The target was gp38, a tail assembly chaperone from Enterobacterales. Its binding site ran along an exposed β-strand and onto a neighbouring short helix and loops, with a mostly hydrophobic centre and charged residues at the rim. The binder was a 66-residue minibinder made of helices and strands.

Target sequence: MKSITVDSTGNITGMYLSEDDISPVAGIIAVGLSDDDWKSVGPGYTYVNGSLIPPAAKTPEEVLAEQNAGKVAVNTAKKTELIAAATDRISVLQDAVDLEMATEDEAAALPLWKKYRVLLSRVDVQSPAPIVWPDKPSA

Starting binder sequence: SMMKIKSFFDRLEAEKSPEKKRKLIRSFARKNGMTPGEVDGYPVYKSGAMAMHVYSPSPYPILFNN

Structure prediction before any mutation:
């Protein structure tokens, strides 16, 4: 059996799971929810006059803004991760070149990785257009 | 959050073993930073400003023996 506690303005203050009917316990006023109400209840819901009241609907503009913010966050994280990985690779390749220890393949890879990192730095994560990620060098 | 509690209560109802239920309650409380408390003699777990009662109230409360 699933129930909620509610304050004087209808805000949900607690949730209970019990085997028996939730009667008022001293100092607790709990309301049993039907299976349908339990499925429906969520953040921003209130309980007023025996009914769950949904939070105010978001406008299409608010929904779009949230979706775009989520895409920007994901793309920012990807850009940061790729730049960090490229920086680590460049650091090792540069050390090998500086110490005259680089193989021909390592020496050839260094400028490719530097170009890749430059292209990454120019990615506009705020762009409304789909992002075209630079191709990672094979070495 | 309210969605985590809903999912957890559904999982608890599906679990028939009282011992496994107690382990699930304890694990969920630890993972979510909930502290043991009491509401009118009934043991509960609480978190922050919202009292999230993860423990089922009963006329005969089941005490956790650690």
């Amino acid at each position: 059996m699933k129930s909620i506690t509610v304050d004087s303005t209808g805000n949900i203050t607690g949730m209970y799971l019990s085997e028996d009917d939730i009667s008022p316990v001293a100092g607790i006023i709990a309301v049993g929810l039907s299976d349908d109400d339990w499925k429906s209840v969520g953040p921003g819901y209130t309980y007023v006059n025996g009914s769950l009241i949904p939070p105010a609907a978001k406008t299409p503009e608010e929904v779009l803004a949230e979706q775009n913010a989520g895409k920007v966050a994901v793309n920012t994280a990807k850009k940061t991760e790729l730049i960090a990985a490229a920086t680590d690779r460049i650091s090792v390749l540069q050390d090998a070149v500086d110490l005259e220890m680089a193989t021909e393949d390592e020496a050839a890879a260094l400028p490719l990785w530097k170009k890749y990192r430059v292209l990454l730095s120019r990615v506009d994560v705020q762009s409304p257009a789909p992002i075209v990620w630079p191709d990672k060098p094979s070495a | 959050s309210m969605m985590k509690i809903k999912s957890f209560f559904d999982r608890l109802e599906a679990e028939k073993s009282p011992e496994k239920k107690r382990k699930l309650i304890r694990s969920f409380a630890r993972k979510n930073g909930m502290t043991p408390g009491e509401v009118d003699g009934y043991p509960v777990y609480k978190s922050g400003a919202m009292a999230m009662h993860v423990y089922s109230p009963s006329p005969y409360p089941i005490l956790f023996n650690n």

All structures and effects described here came from computation, and none was measured in an experiment.

In the starting model, the binder's first helix laid M2, I5, F9 and L12 across a target surface centred on M15 and L17. Binder K6 reached the target's short helix, while binder D10 and E13 formed salt bridges with target K2. Each variant carried substitutions in the binder and was compared with the reference, the best design up to that point.

K6N was predicted to weaken binding. The lysine had rested against target M15, W38 and V41 and hydrogen-bonded to the backbone of W38, K39 and V41. With asparagine, the binder could not be placed reliably. The shorter side chain probably could not both cover the hydrophobic surface and reach those carbonyls.

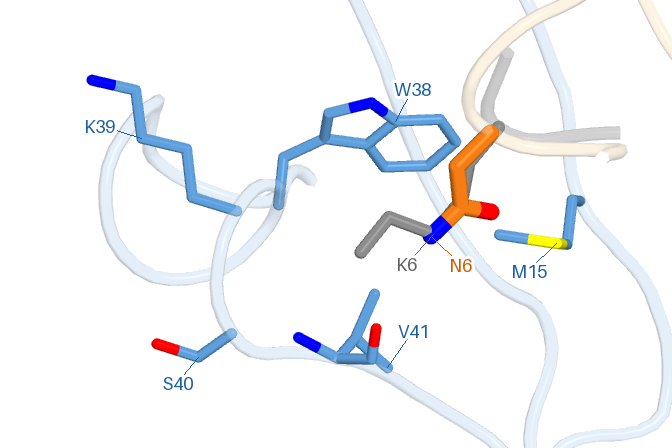
K6N laid onto the earlier pose, with the old side chain gray, the new one orange and target M15, W38, K39, S40 and V41 blue. Throughout, dashed lines are the polar contacts of just the one model drawn; some don't hold up in repeat predictions, and the text doesn't count them.

A51K was also predicted to bind worse. The alanine, in the binder's third strand, had made no consistent contact with the target, yet the lysine variant had no dependable docking arrangement. A long, charged side chain may have fitted poorly there, but the contacts did not explain the loss.

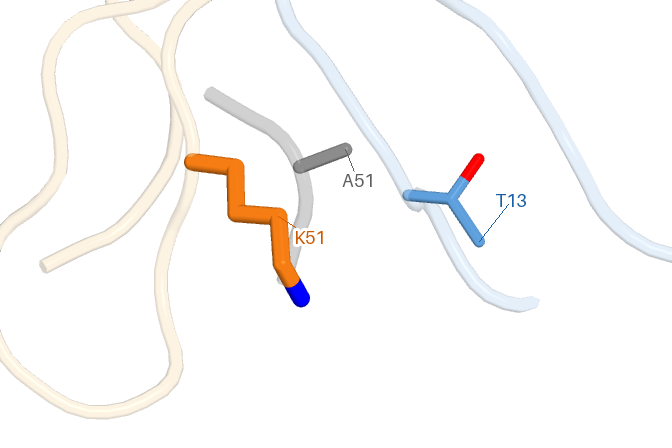
A51K, shown with target T13.

With D40M, predicted binding weakened. The aspartate sat in a binder loop and only grazed target A26, and the methionine variant's position on the target was uncertain. Aspartate often stabilises turns, so the cost may have lain in the shape of the loop.

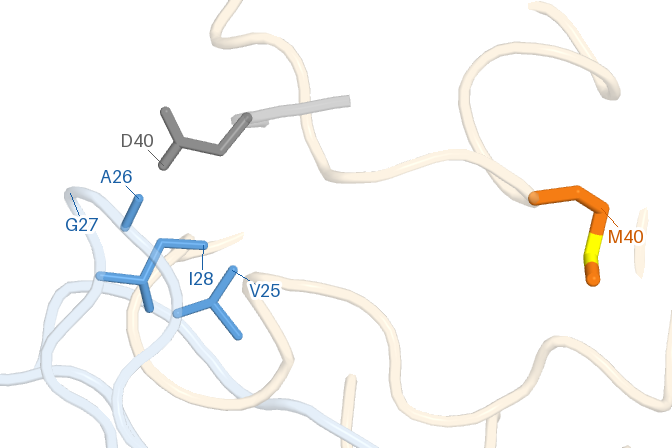
D40M laid onto the earlier pose, near target V25, A26, G27 and I28.

P59R was predicted to bind better and became the reference. Neither residue held a steady contact with the target, so no direct interaction accounted for the gain. The position lay in the binder's fourth strand, where replacing proline may have let the backbone adopt a more suitable shape.

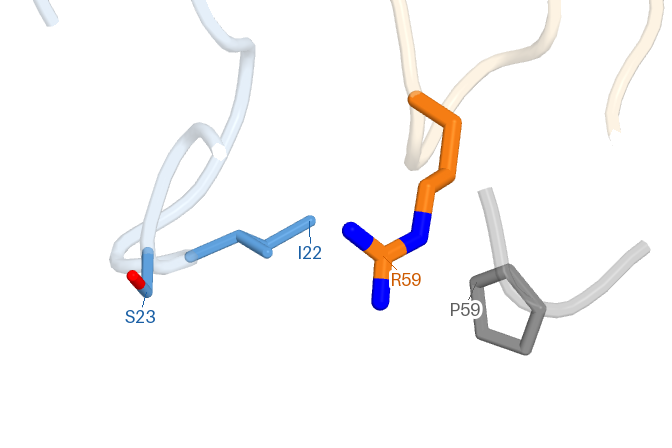
P59R with the old binder laid onto the new pose, beside target I22 and S23.

The combination R59Y+L63G+F64Y was predicted to weaken binding. The new Y59 touched target E19, but G63 lost the leucine's light contact with target M15 and Y16, and Y64 lost the phenylalanine's packing against target Y16 and V25. The binder also shifted. Reduced hydrophobic contact along this strand was a plausible cause, though no single substitution could be blamed.

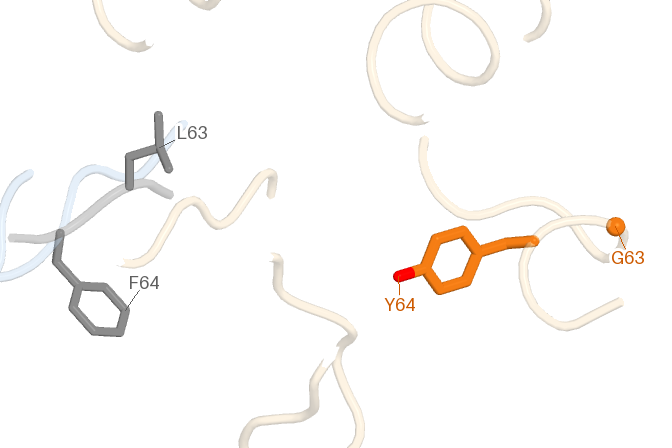
F64Y and L63G, with the old binder laid onto the new pose.

F9L+D10S+K21I was predicted to bind far worse. Binder F9 had nestled among target M15, Y16, L17 and W38, while D10 had paired with target K2 and hydrogen-bonded to W38. Binder K21 had no regular partner on the target. No reliable complex emerged, perhaps because two adjacent helix anchors were trimmed at once, but the three effects were not separable.

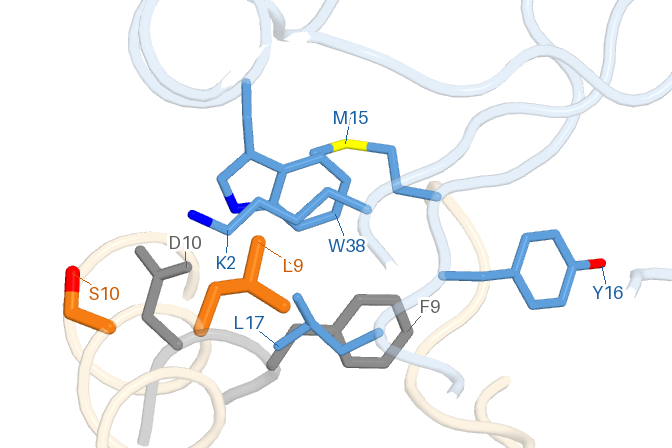
F9L and D10S among target K2, M15, Y16, L17 and W38.

Y60V weakened predicted binding sharply. The tyrosine, in the fourth strand, had leaned on target L17, and the valine variant could not be docked with confidence. This particular reference may have relied on the large ring to seat its strand, since valine itself ordinarily suits a β-strand well.

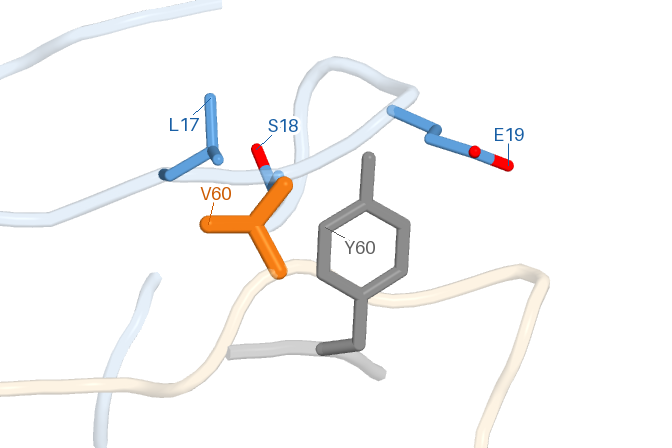
Y60V laid onto the earlier pose, beside target L17, S18 and E19.

The charge reversal E13K was predicted to bind far worse. It replaced the glutamate's salt bridge to target K2 with a like charge, and the binder's placement became uncertain. The likeliest reading was that the interface, as it then stood, depended on that ion pair.

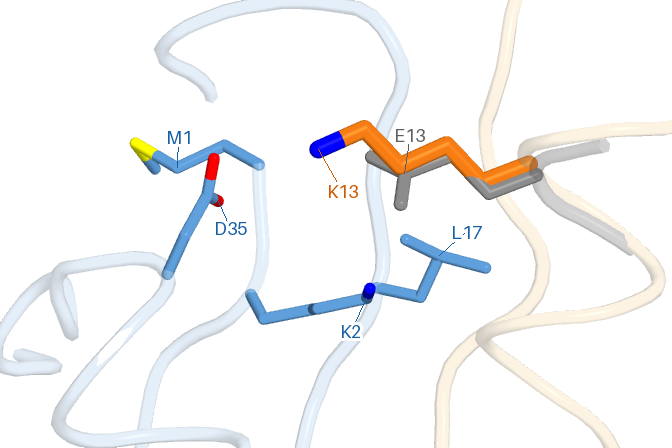
E13K laid onto the earlier pose, with target M1, K2, L17 and D35.

For S58Y, the prediction was much weaker binding. The serine, in the loop before the fourth strand, had just brushed target I22. A bulky ring may have crowded this corner or distorted the loop, although there was no trustworthy model of the complex to show it.

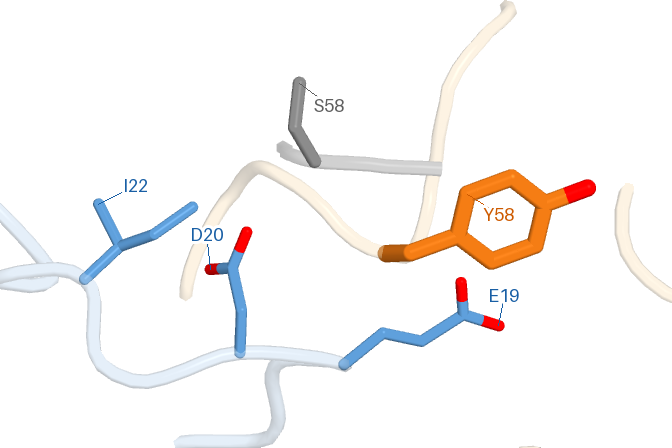
S58Y laid onto the earlier pose, near target E19, D20 and I22.

M3E+D10E+L63I was likewise predicted to bind far worse. Binder M3 had covered target P43, D10 had engaged target K2 and W38, and L63 had lightly touched target M15 and Y16. The variant found no well-defined position. A new charge beside the proline, a longer acid or altered branching in the strand could each have contributed.

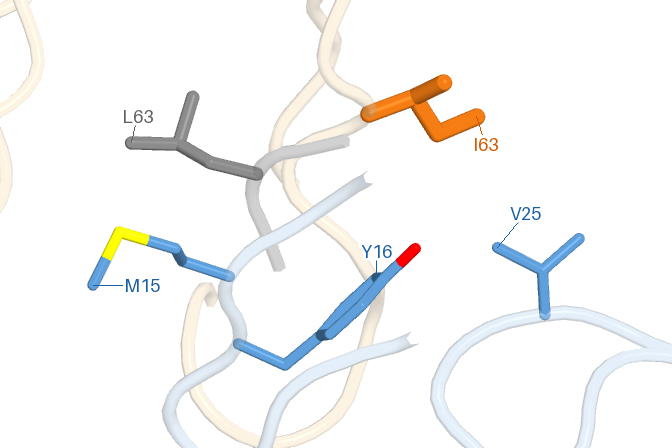
L63I laid onto the earlier pose, with target M15, Y16 and V25.

F9Q was predicted to weaken binding greatly. The phenylalanine had contacted target M15, Y16, L17 and W38, and with glutamine there was no convincing bound arrangement. This variant isolated position 9, and it suggested that a polar amide was a poor replacement for an aromatic ring in the hydrophobic centre of the site.

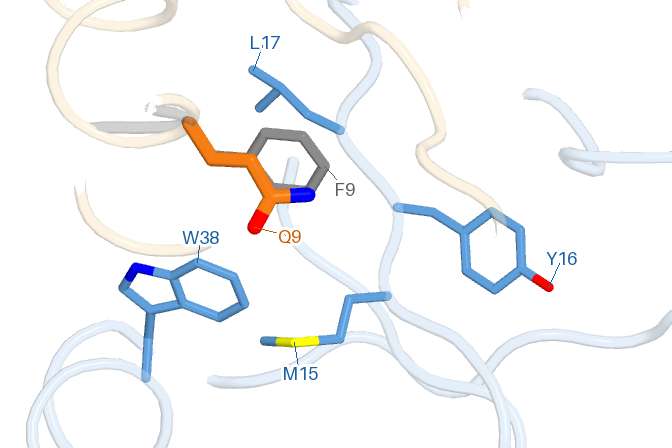
F9Q laid onto the earlier pose, among target M15, Y16, L17 and W38.

D10K+Y60A+F64Q gave far worse predicted binding. It put a positive charge where D10 had met target K2 and W38, removed the ring lying against target L17, and offered a polar group to target Y16 and V25. The binder could not be positioned reliably, and any of these changes might have been responsible.

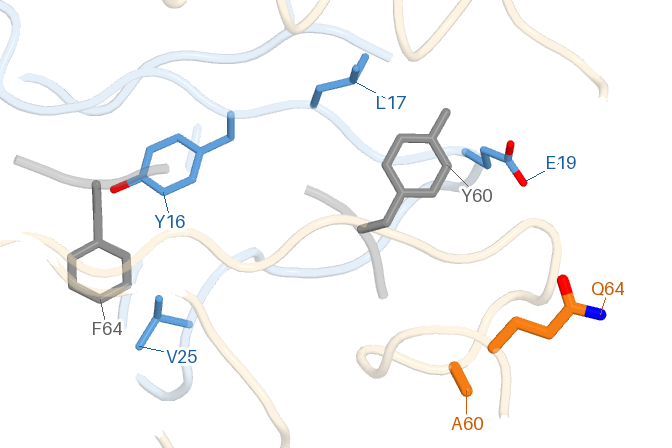
F64Q and Y60A laid onto the earlier pose, with target Y16, L17, E19 and V25.

E13W was predicted to bind much worse. Tryptophan could not keep the salt bridge to target K2, and the modelled complex was again doubtful. Added hydrophobic bulk apparently did not make up for the ion pair in this reference.

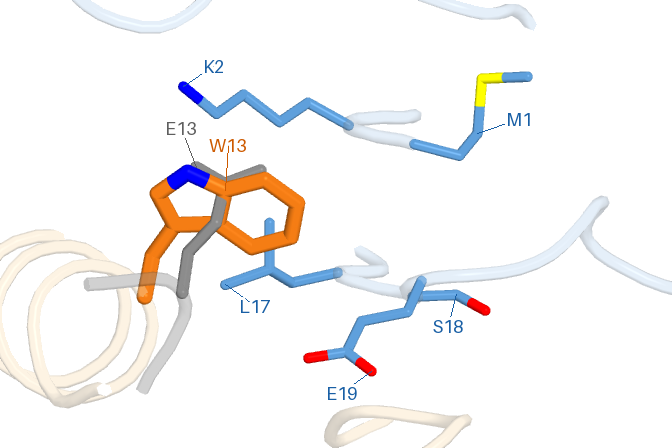
E13W beside target M1, K2, L17, S18 and E19.

M2F was predicted to weaken binding. Phenylalanine met the same target residues as methionine, I12, M15, V41 and G42, while binder K6 and E13 gained packing against target K39 and L17, respectively. The contacts therefore did not explain the loss. Flexible methionine may simply have followed this surface better than a rigid ring.

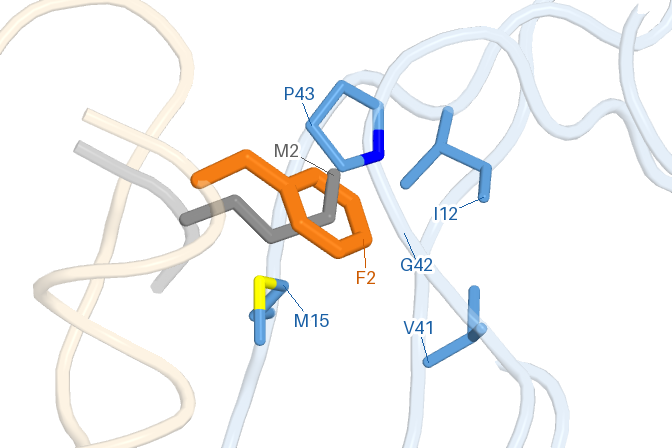
M2F against target I12, M15, V41, G42 and P43.

I5V+P36A+Y60V was predicted to strengthen binding and was carried forward as the reference. V5 kept the contact with target M15, and position 36 still had no lasting target contact. At position 60, packing against target L17 gave way to a main-chain hydrogen bond with that residue, and binder S58 gained another with target E19. This looked like strand pairing between the two proteins. Because Y60V alone had been strongly unfavourable, its effect evidently depended on one or both accompanying substitutions.

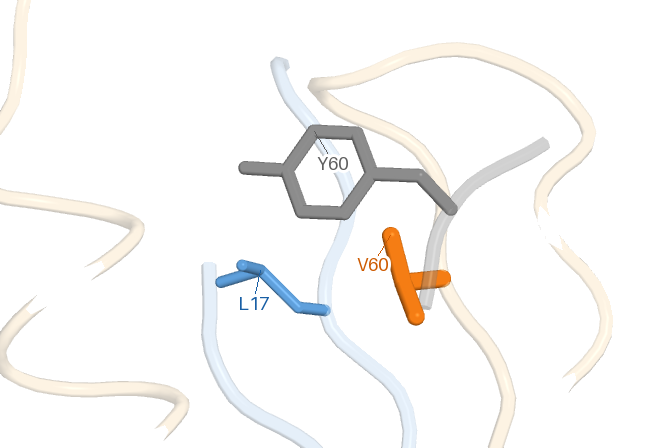
Y60V with the old binder laid onto the new pose, beside target L17.

P61L was predicted to bind far better and became the reference. Leucine retained the proline's contact with target Y16 and also reached target I28, although binder M3 lost touch with target P43. The gain probably reflected fuller hydrophobic coverage and a more regular fourth strand, since proline restricts the backbone and lacks an amide hydrogen.

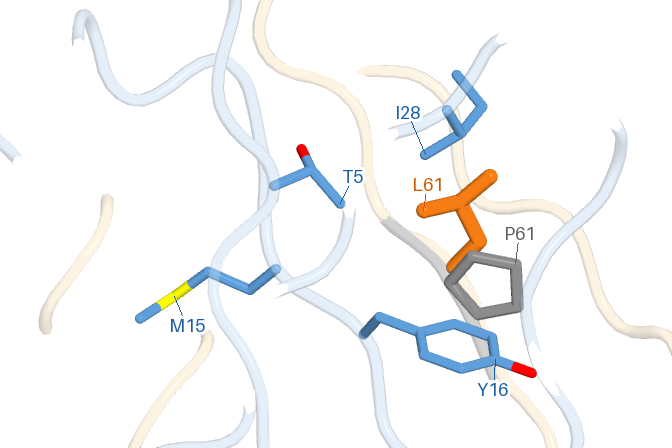
P61L with target T5, M15, Y16 and I28.

F9L+I62K+F64Y was predicted to bind worse. L9 kept target M15, L17 and W38 but lost Y16. K62 and Y64 preserved the main-chain hydrogen bonds to target M15 and T13, and Y64 added contact with target I12. Elsewhere, binder M3, E13 and Y55 picked up target P43, L17 and Y16, respectively, while binder L63 left target I28. The smaller anchor at 9 or the charge at 62 may have outweighed the additions, but neither was tested alone.

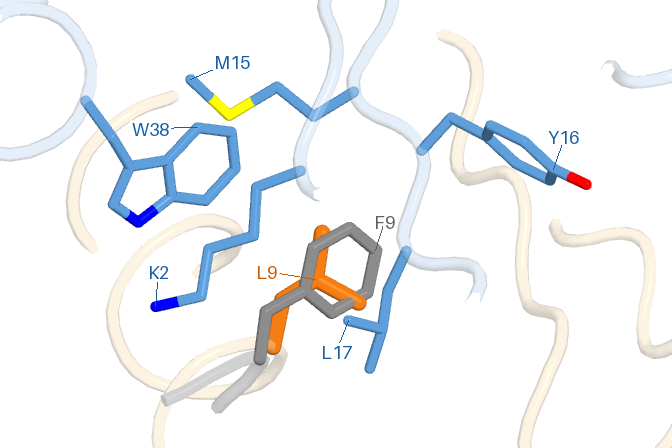
F9L among target K2, M15, Y16, L17 and W38.

E13K, made in the current reference, was predicted to bind about equally well and was not kept. The salt bridge to target K2 disappeared, but the lysine still lay against target K2 and E19 and also touched L17. The same substitution had been very costly earlier, so the paired strand had probably made the interface less dependent on this ion pair.

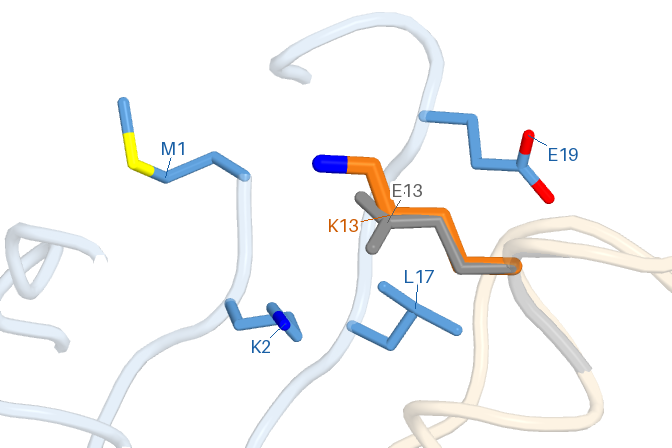
E13K beside target M1, K2, L17 and E19.

The best design overall carried I5V+P36A+P59R+Y60V+P61L. It was predicted to bind far better than the start, and its interface was modelled with confidence.

Final binder sequence: SMMKVKSFFDRLEAEKSPEKKRKLIRSFARKNGMTAGEVDGYPVYKSGAMAMHVYSPSRVLILFNN

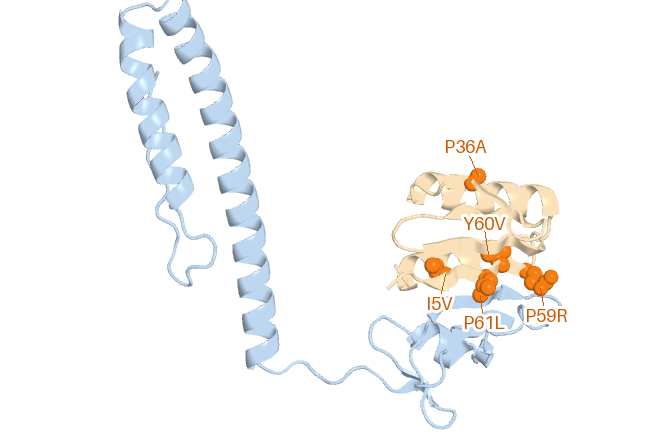
The final complex, with the target pale blue, the binder pale orange and side chains that differ from the start as orange spheres.

The predictions favoured a binder that held this target with both a helix and a strand. On the helix, they preferred flexible M2 near target I12 and V41, aromatic F9 among target M15, Y16, L17 and W38, and long K6 reaching the backbone around target W38. Aliphatic V5 and L12 flanked these anchors. Acidic D10 and E13 faced target K2, although D10 was never changed alone and the charge of E13 became dispensable in the best design.

Along the strand, the favoured arrangement joined the backbone of binder S58, V60, I62 and F64 to target E19, L17, M15 and T13. Binder R59 and L61, both replacing prolines, lay against target Y16, and hydrophobic L61 and L63 covered target I28. The predictions argued against those prolines, a polar residue at binder position 9, a short one at 6, aromatic bulk at 2 or 58, lysine at 51 and methionine at 40. They also cautioned against assuming that a substitution at 13 or 60 would behave the same way once the rest of the binder had changed.